Mutating a nanobody against a DUF5678 domain-containing protein

The target was a DUF5678 domain-containing protein from Chloroflexota: MALASIKLPQETLNDLGQMANSVGANPSELADKAIRQYLRREAEKKIAREEAVFQTQHGELLERYNSQFIAMHQGQVVDHDQDELALYLRIRKQYPSIGILIKQVTSEPEIVWHVHSPRMEND

The starting nanobody, numbered sequentially along its chain, was: QLQLVESGGGLVQAGGSLRLSCTASGSLYFMGWFRQGPGKEREFVASIFIGSGGIYYVDSVKGRFTISRDNAKNTLYLQMNSLKSEDTAVYYCAADNPVTPGSGLHWGKGTRVTVSS

A model of the two together, with the target as the first chain:
Amino acid sequence: MALASIKLPQETLNDLGQMANSVGANPSELADKAIRQYLRREAEKKIAREEAVFQTQHGELLERYNSQFIAMHQGQVVDHDQDELALYLRIRKQYPSIGILIKQVTSEPEIVWHVHSPRMEND
Amino acid sequence: QLQLVESGGGLVQAGGSLRLSCTASGSLYFMGWFRQGPGKEREFVASIFIGSGGIYYVDSVKGRFTISRDNAKNTLYLQMNSLKSEDTAVYYCAADNPVTPGSGLHWGKGTRVTVSS
């Protein structure tokens, strides 16, 4: 069910209004920015957790999925394929709005592609 | 917010060439080109996966189209050679961030390519 509106405690609304006034900002825009920043940080945490699980389970994953791409969600492999594009498109169709870790399972559990890609950013 | 700006479309005769570009902001996992011809659904053309370095093409463009990326500028290019009338379409740049919550695949507004015989 899609959200249409959300009720917040009056204390929160008052604090939002006072902050918005003090910085000369629109309260709705300030709230939207804050919510987007929170959601972004939560997605970053999720991907970091999936990466940690991948590293911990690397030996088992290598036995099952050597040279394949896997998709990890909530600490589990939810799909896999030798074809990276096929896997990616399938995952985006099934999980259109959620961060899913997709990685190739190789003998080196560390991210080696930073040697082949001179620029890498973690957000 | 991820923003995509395409350019480079136009009118060209069959056998000719065009180069499309797409500039994106932020960290990216996937960048690619899709196209939609008259009366057709949007279809995959070419892509680059940032982490793996994987490059993929639909069979109908292999050998004619080359996708590349300028990492420093987060700019994606599609060099289109030996164009055919079947390549006529609106070409869309698409991108995905590794950590963008709730957004799915992001799309540009598209750039029109018309190949005349």

All structures and binding outcomes here were computed, and none was checked by experiment.

The first round made P98I, P101Y and L105I in the binder. P98 had only grazed target I47, P101 lay against target L39, R40 and A43, and L105 rested on target Y88. Binding rose sharply, according to the model. The new I98 settled against target Y88, I100 and I102, while its backbone hydrogen-bonded to target R92 and the backbone of target I100. Binder Y101 touched target L39, and I105 kept the contact leucine had made. Anchoring the loop on a hydrophobic patch probably helped, though the three mutations were not separated. This became the current lead.

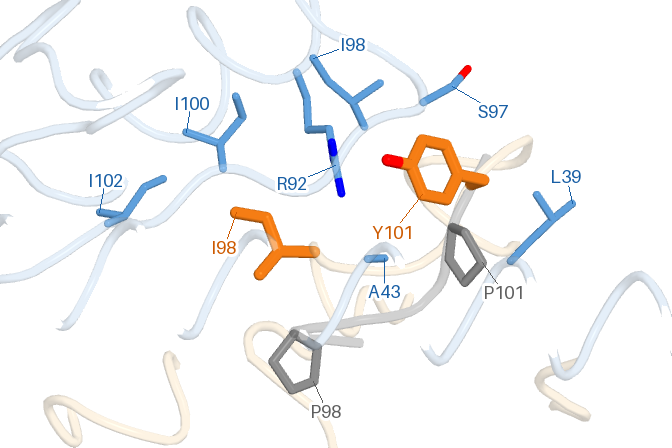
P101Y and P98I, with old side chains in gray, new ones in orange, and target residues including L39, R92, I100 and I102 in blue. Throughout, dashed lines are the polar contacts of just the one model drawn; a bond that most other predictions lack is treated as absent in the text.

Round two tried F49K, G102H and I105L. Binder F49 had covered target E84, L85 and Y88, G102 brushed target S97, and I105 leaned on target Y88. With these introduced, the predicted complex was far weaker and had no reliable pose. A charged lysine plausibly made a poor substitute for a ring lying against leucine and tyrosine.

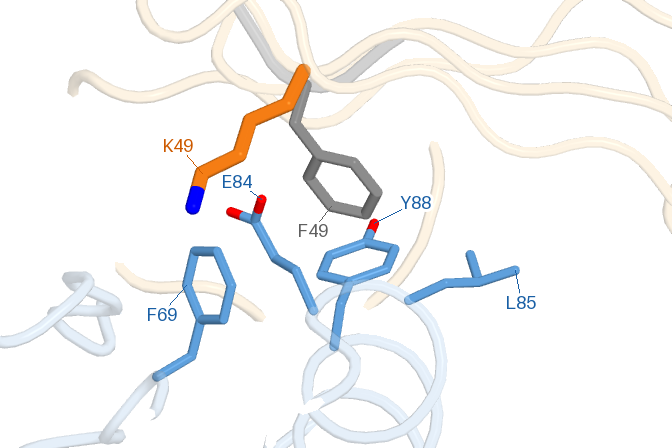
F49K, superimposed on the earlier design's pose, beside target F69, E84, L85 and Y88.

Round three combined I98P, V99G and I105L, changing the binder's I98 anchor, the valine against target I47 and the isoleucine on target Y88. Predicted affinity was compromised. P98 held no steady contact, binder G99 only skimmed target A43 and G99, and L105 still reached target Y88. Losing the isoleucine at 98 seemed the likeliest cause.

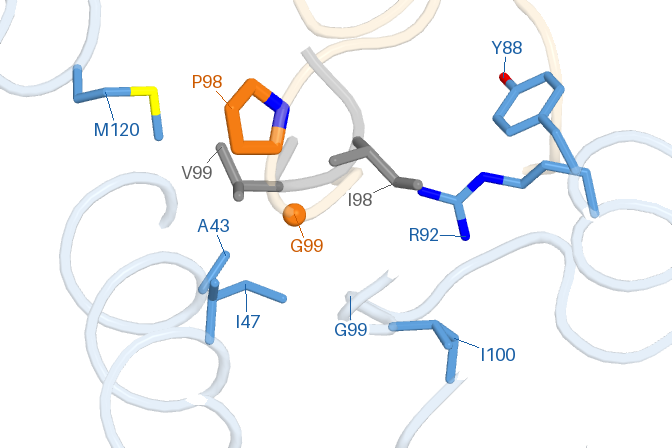
I98P and V99G near target A43, I47, Y88, R92 and I100.

Round four paired I98P with S52T, at a binder serine that touched target F69 and hydrogen-bonded to target E84. Modelled binding dropped. T52 kept that bond, but P98 left the hydrophobic patch for target V115, and binder Y29 lost its hold on target E84 and I102. Suspicion again fell on the proline.

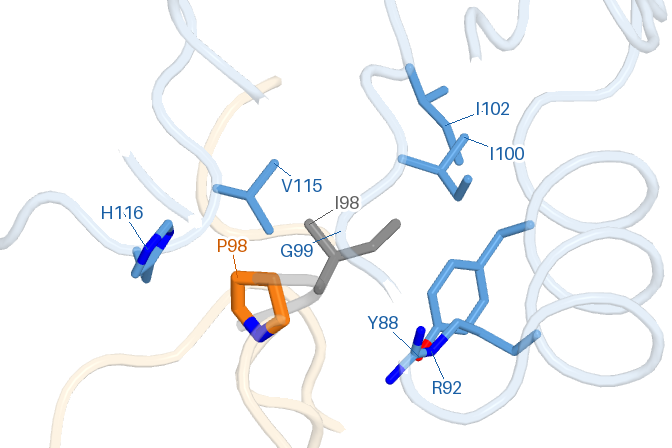
I98P with target Y88, R92, I100, I102 and V115.

Round five changed three binder aromatics with F30Y, F49W and Y56H. F30 had touched target Y88, F49 spanned target E84, L85 and Y88, and Y56 lay on target E84 and L85, bonding to the glutamate's backbone. The computed complex was much weaker. No dependable pose emerged, so no contact could be blamed, but simply keeping rings at these positions was apparently not enough.

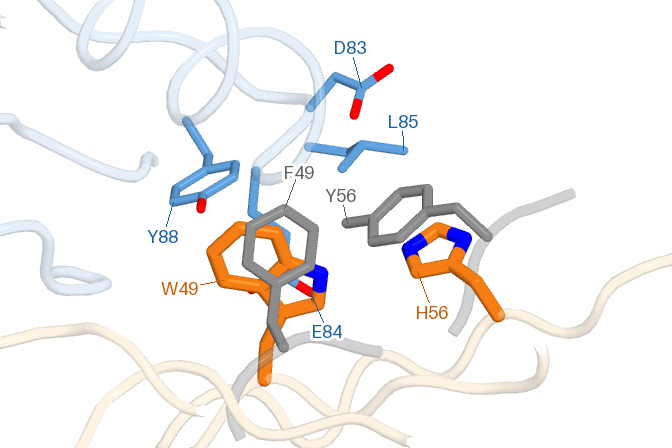
F49W and Y56H beside target D83, E84, L85 and Y88.

Round six introduced Y29K and F49L. Binder Y29 had hydrogen-bonded to target E84 and rested against target Y88 and I102, sharing the first two with binder F49. Predicted affinity was severely compromised, and the nanobody could not be placed with confidence. Both mutations removed flat rings, which may suit this face of the target helix better than aliphatic chains.

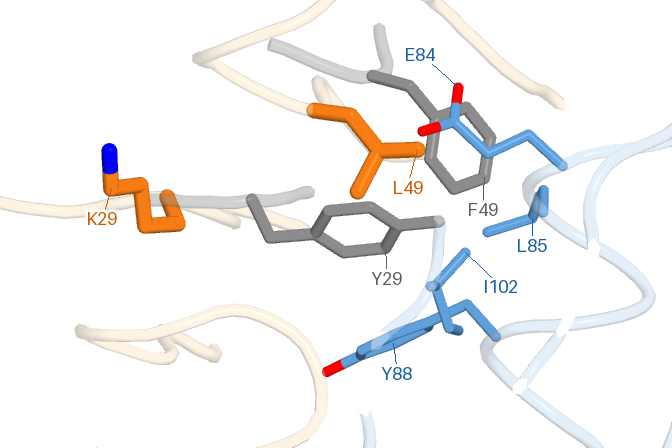
F49L and Y29K with target E84, L85, Y88 and I102.

Round seven tried S52T and V99N, at the serine beside target F69 and E84 and the valine on target I47. Binding held about steady in the model, and the current lead stayed. Both new residues kept those contacts. Binder I105 gained target R92, while binder Y56 and G104 lost bonds to the target backbone. Threonine thus looked tolerable at 52, which pointed further to I98P in round four.

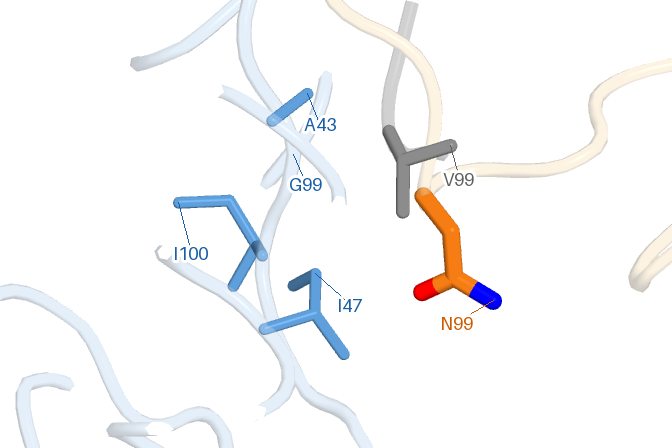
V99N near target A43, I47, G99 and I100.

Round eight made F49W and G102N, enlarging the ring over target E84, L85 and Y88 and replacing the glycine near target S97. With these in place, the predicted complex was far weaker, without a trustworthy pose. F49W had also featured in round five, making the tryptophan the stronger suspect.

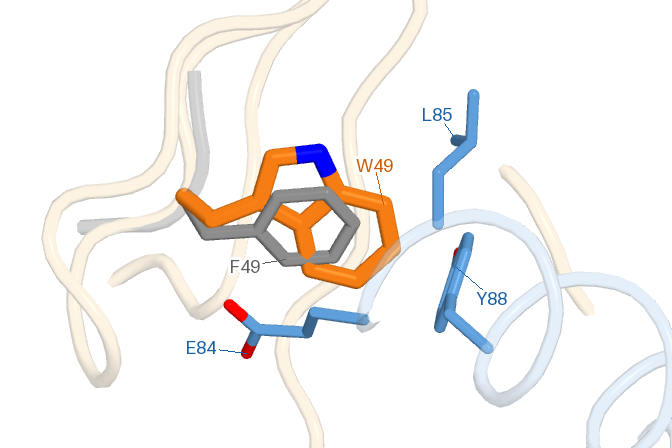
F49W, superimposed on the earlier design's pose, against target E84, L85 and Y88.

Round nine brought Y29N, F30L and Y101I. Binder Y29 and F30 had both leaned on target Y88, with Y29 also reaching target E84 and I102, and binder Y101 touched target L39. Expected affinity fell steeply, and the pose was uncertain. Removing three rings at once probably cost too much packing surface.

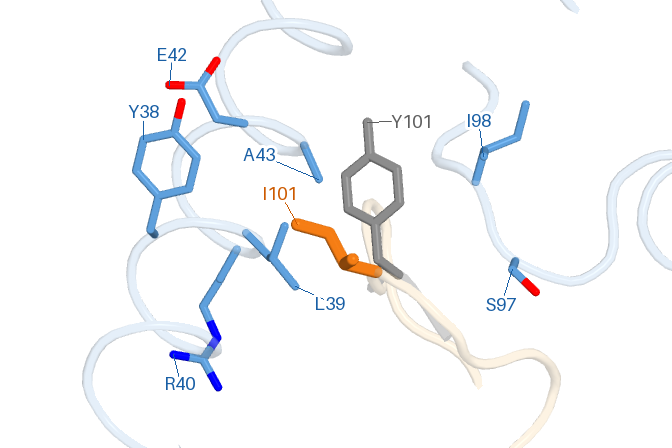
Y101I, superimposed on the earlier design's pose, near target Y38, L39, R40 and A43.

Round ten replaced two binder glycines through G54N and G102N. G54 had made no consistent contact, and G102 only brushed target S97. Modelled binding rose, and both mutations entered the current lead. N54 hydrogen-bonded to target E84, while N102 remained peripheral. Binder S103 gained bonds to target R92 and the backbone of target I98, as binder G104 lost its backbone bond to target P96. An amide donor beside the carboxylate was a plausible gain, though the altered loop bonding may have contributed too.

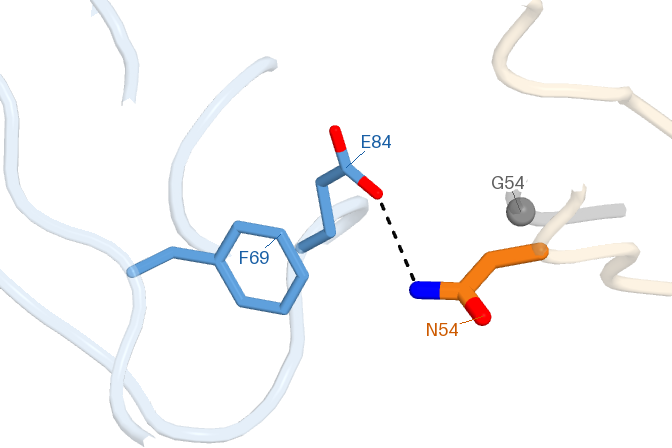
G54N beside target F69 and E84.

Round eleven tried S103K and I105T, replacing that newly bonded serine and an isoleucine now lying on target Y88 and R92. The computed complex was weaker. K103 merely grazed target P96 and S97, and T105 traded packing for a hydrogen bond to target Y88. Lysine was probably ill suited beside the positive target R92, and one new bond seemingly did not repay the losses.

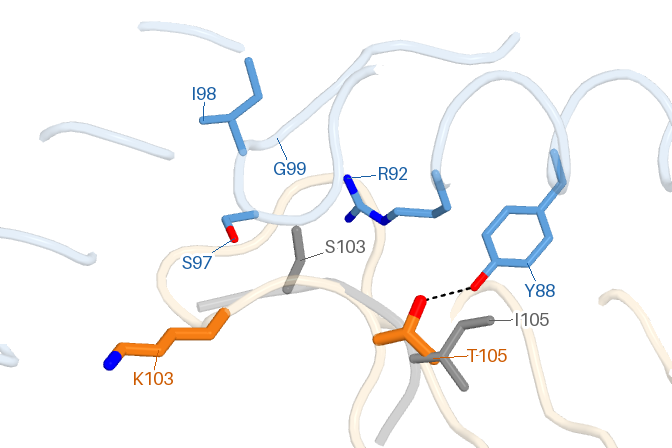
S103K and I105T with target Y88, R92, S97 and I98.

Round twelve made G51D, V99G and T100G. Binder G51 had no stable partner, V99 rested on target I47, and T100 skimmed target R40, A43 and the target loop from S97 to G99. Predicted affinity improved, and all three were carried into the current lead. The new residues made little or no contact, but binder I98 firmed up its packing on target I100 and its backbone bond to target R92, while binder S103 lost its bond to target I98. The glycines may have let the loop seat its anchor better; the contacts suggested no role for D51.

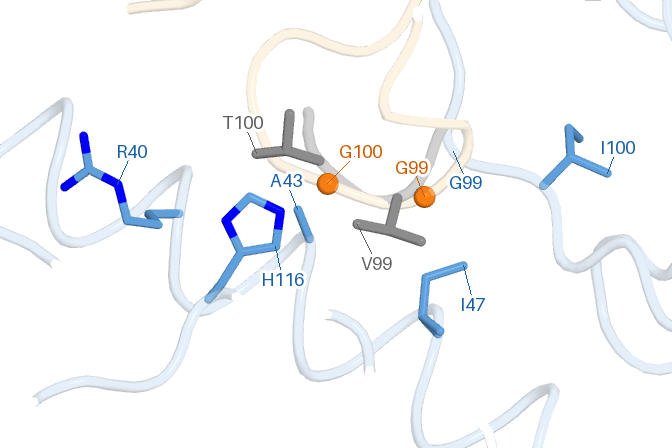
V99G and T100G near target R40, A43, I47, G99 and I100.

Round thirteen combined F30W, F49D and N54R. Binder F30 had touched target Y88, F49 covered target E84, L85 and Y88, and N54 bonded to target E84. Binding dropped steeply in the model, leaving no credible pose. Aspartate at 49 would have replaced a hydrophobic ring with a negative charge next to target E84, a likely penalty whatever the other two did.

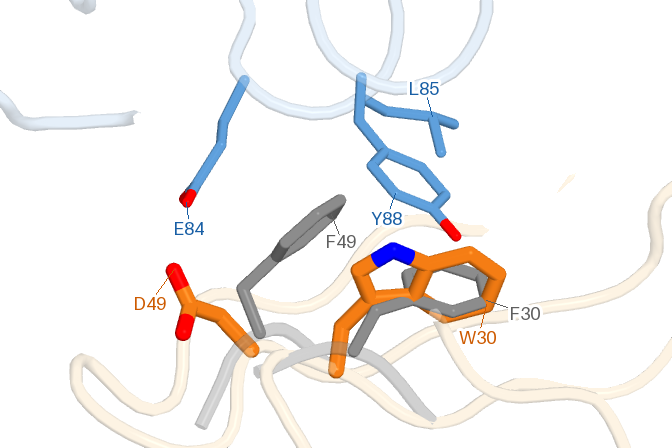
F49D and F30W, superimposed on the earlier design's pose, beside target E84, L85 and Y88.

Round fourteen paired F49W, at that same ring, with G99P, at a binder glycine lightly touching target A43, I47, G99 and I100. The predicted complex was far weaker, and the pose shifted. W49 kept the phenylalanine's partners, but P99 took up contacts with target Y88, I102 and the I100 backbone, while binder I98 reached target R40 and E44. Binder Y29 and Y56 lost bonds to target E84, and binder F30 left target Y88. The loop appeared to have slipped by one residue, though either mutation could have driven the loss.

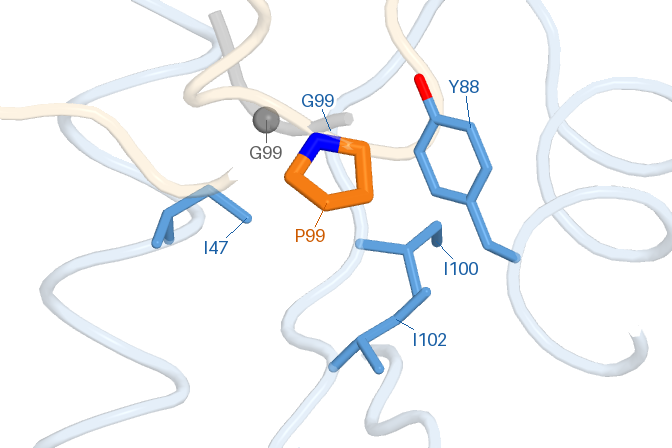
G99P with target I47, Y88, I100 and I102.

Round fifteen tried D51T, I98V and S103A. Binder D51 had no steady partner, I98 sat on target Y88, I100 and I102, and S103 bonded to target R92. Expected affinity was essentially unaltered, so the current lead stood. T51 stayed unengaged, A103 lost the serine's bond, and V98 kept both backbone bonds and its packing on target Y88 and I102. A smaller branched anchor seemed adequate, and the serine hydroxyl dispensable.

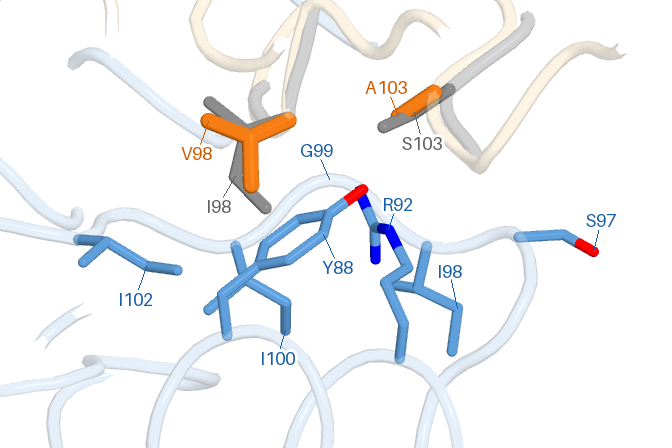
I98V and S103A among target Y88, R92, S97, I100 and I102.

Round sixteen introduced F30L, G99S and G100L. Binder F30 had rested on target Y88, and both glycines made only glancing contacts, including with target A43. Modelled binding fell sharply. L30 still touched target Y88, S99 met target I47, and L100 found little to hold. Despite some new contacts elsewhere, binder I98 lost its backbone bond to target R92, and binder I105 came off target Y88 and R92. The added bulk may have unseated the loop, and the missing ring may also have mattered.

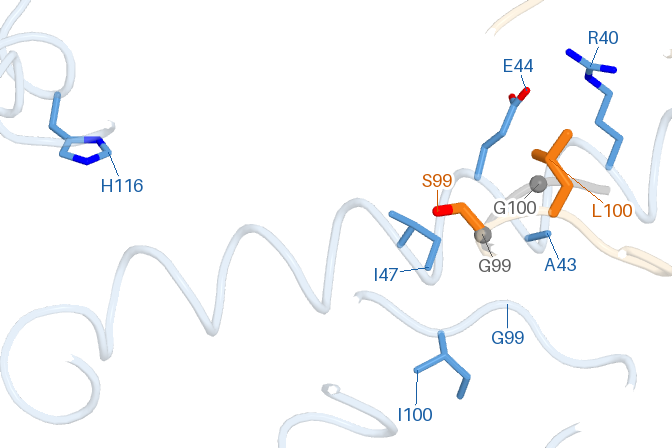
G99S and G100L near target R40, A43, E44 and I47.

Round seventeen made N54G and I98P, replacing the amide bonded to target E84 and the isoleucine on target Y88, I100 and I102. With both introduced, the computed complex was weaker. G54 lost that bond, and binder Y101 left target L39. This time P98 stayed on target Y88 and I102 and kept the backbone bond to target I100, though not the one to target R92. Proline could therefore occupy the site, and the cost may have been shared between the two mutations.

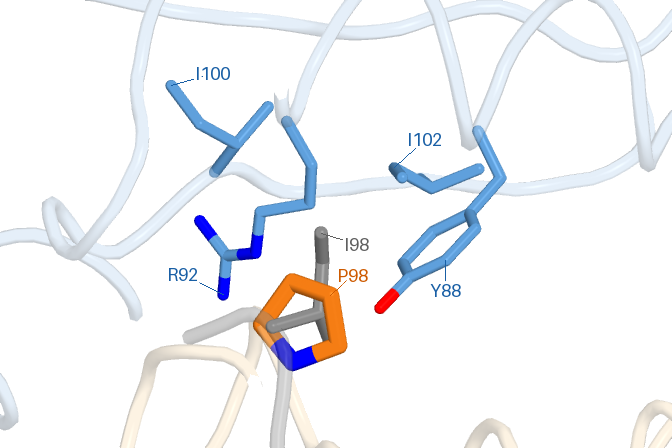
I98P with target Y88, R92, I100 and I102.

The best design was the one from round twelve, carrying G51D, G54N, P98I, V99G, T100G, P101Y, G102N and L105I. It had a confidently modelled interface and was predicted to bind far better than the starting nanobody.

Its sequence was: QLQLVESGGGLVQAGGSLRLSCTASGSLYFMGWFRQGPGKEREFVASIFIDSGNIYYVDSVKGRFTISRDNAKNTLYLQMNSLKSEDTAVYYCAADNIGGYNSGIHWGKGTRVTVSS

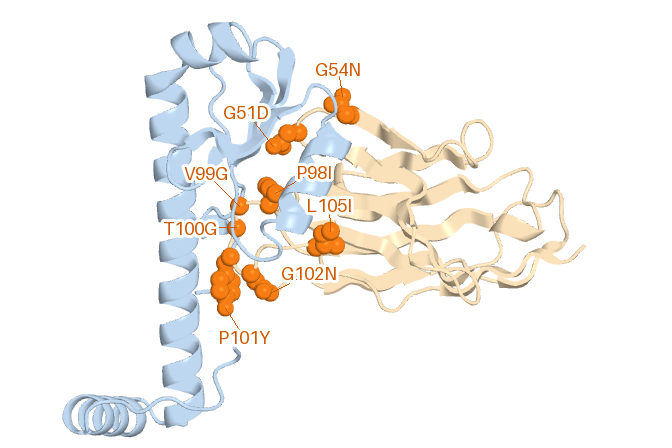
The whole final complex, with the target in pale blue, the binder in pale orange and side chains that differ from the start as orange spheres.

The predictions favored a binder that gripped the target helix bearing E84, L85, Y88 and R92. Binder aromatics Y29, F30, F44, F49 and Y56 covered it, and neutral donors at binder 29, 52 and 54 surrounded the target E84 carboxylate. Binder D96, never varied, hydrogen-bonded to target Y88 and formed a salt bridge with target R92. The binder's long loop did best with a branched hydrophobic residue, isoleucine or valine, at 98, lying on target Y88 and I102 with its backbone paired to target I100. In the best design this came with glycines at binder 99 and 100, a hydrophobic I105 on target Y88 and R92, and Y101 against target R36, L39 and R40, hydrogen-bonding to the first.

The predictions argued against replacing the binder's rings at 29, 30 and especially 49, since every variant that did so fared far worse, although none changed one alone. They also disfavored variants with proline at binder 98 or 99, leucine at 100, or lysine at 103 together with a polar residue at 105.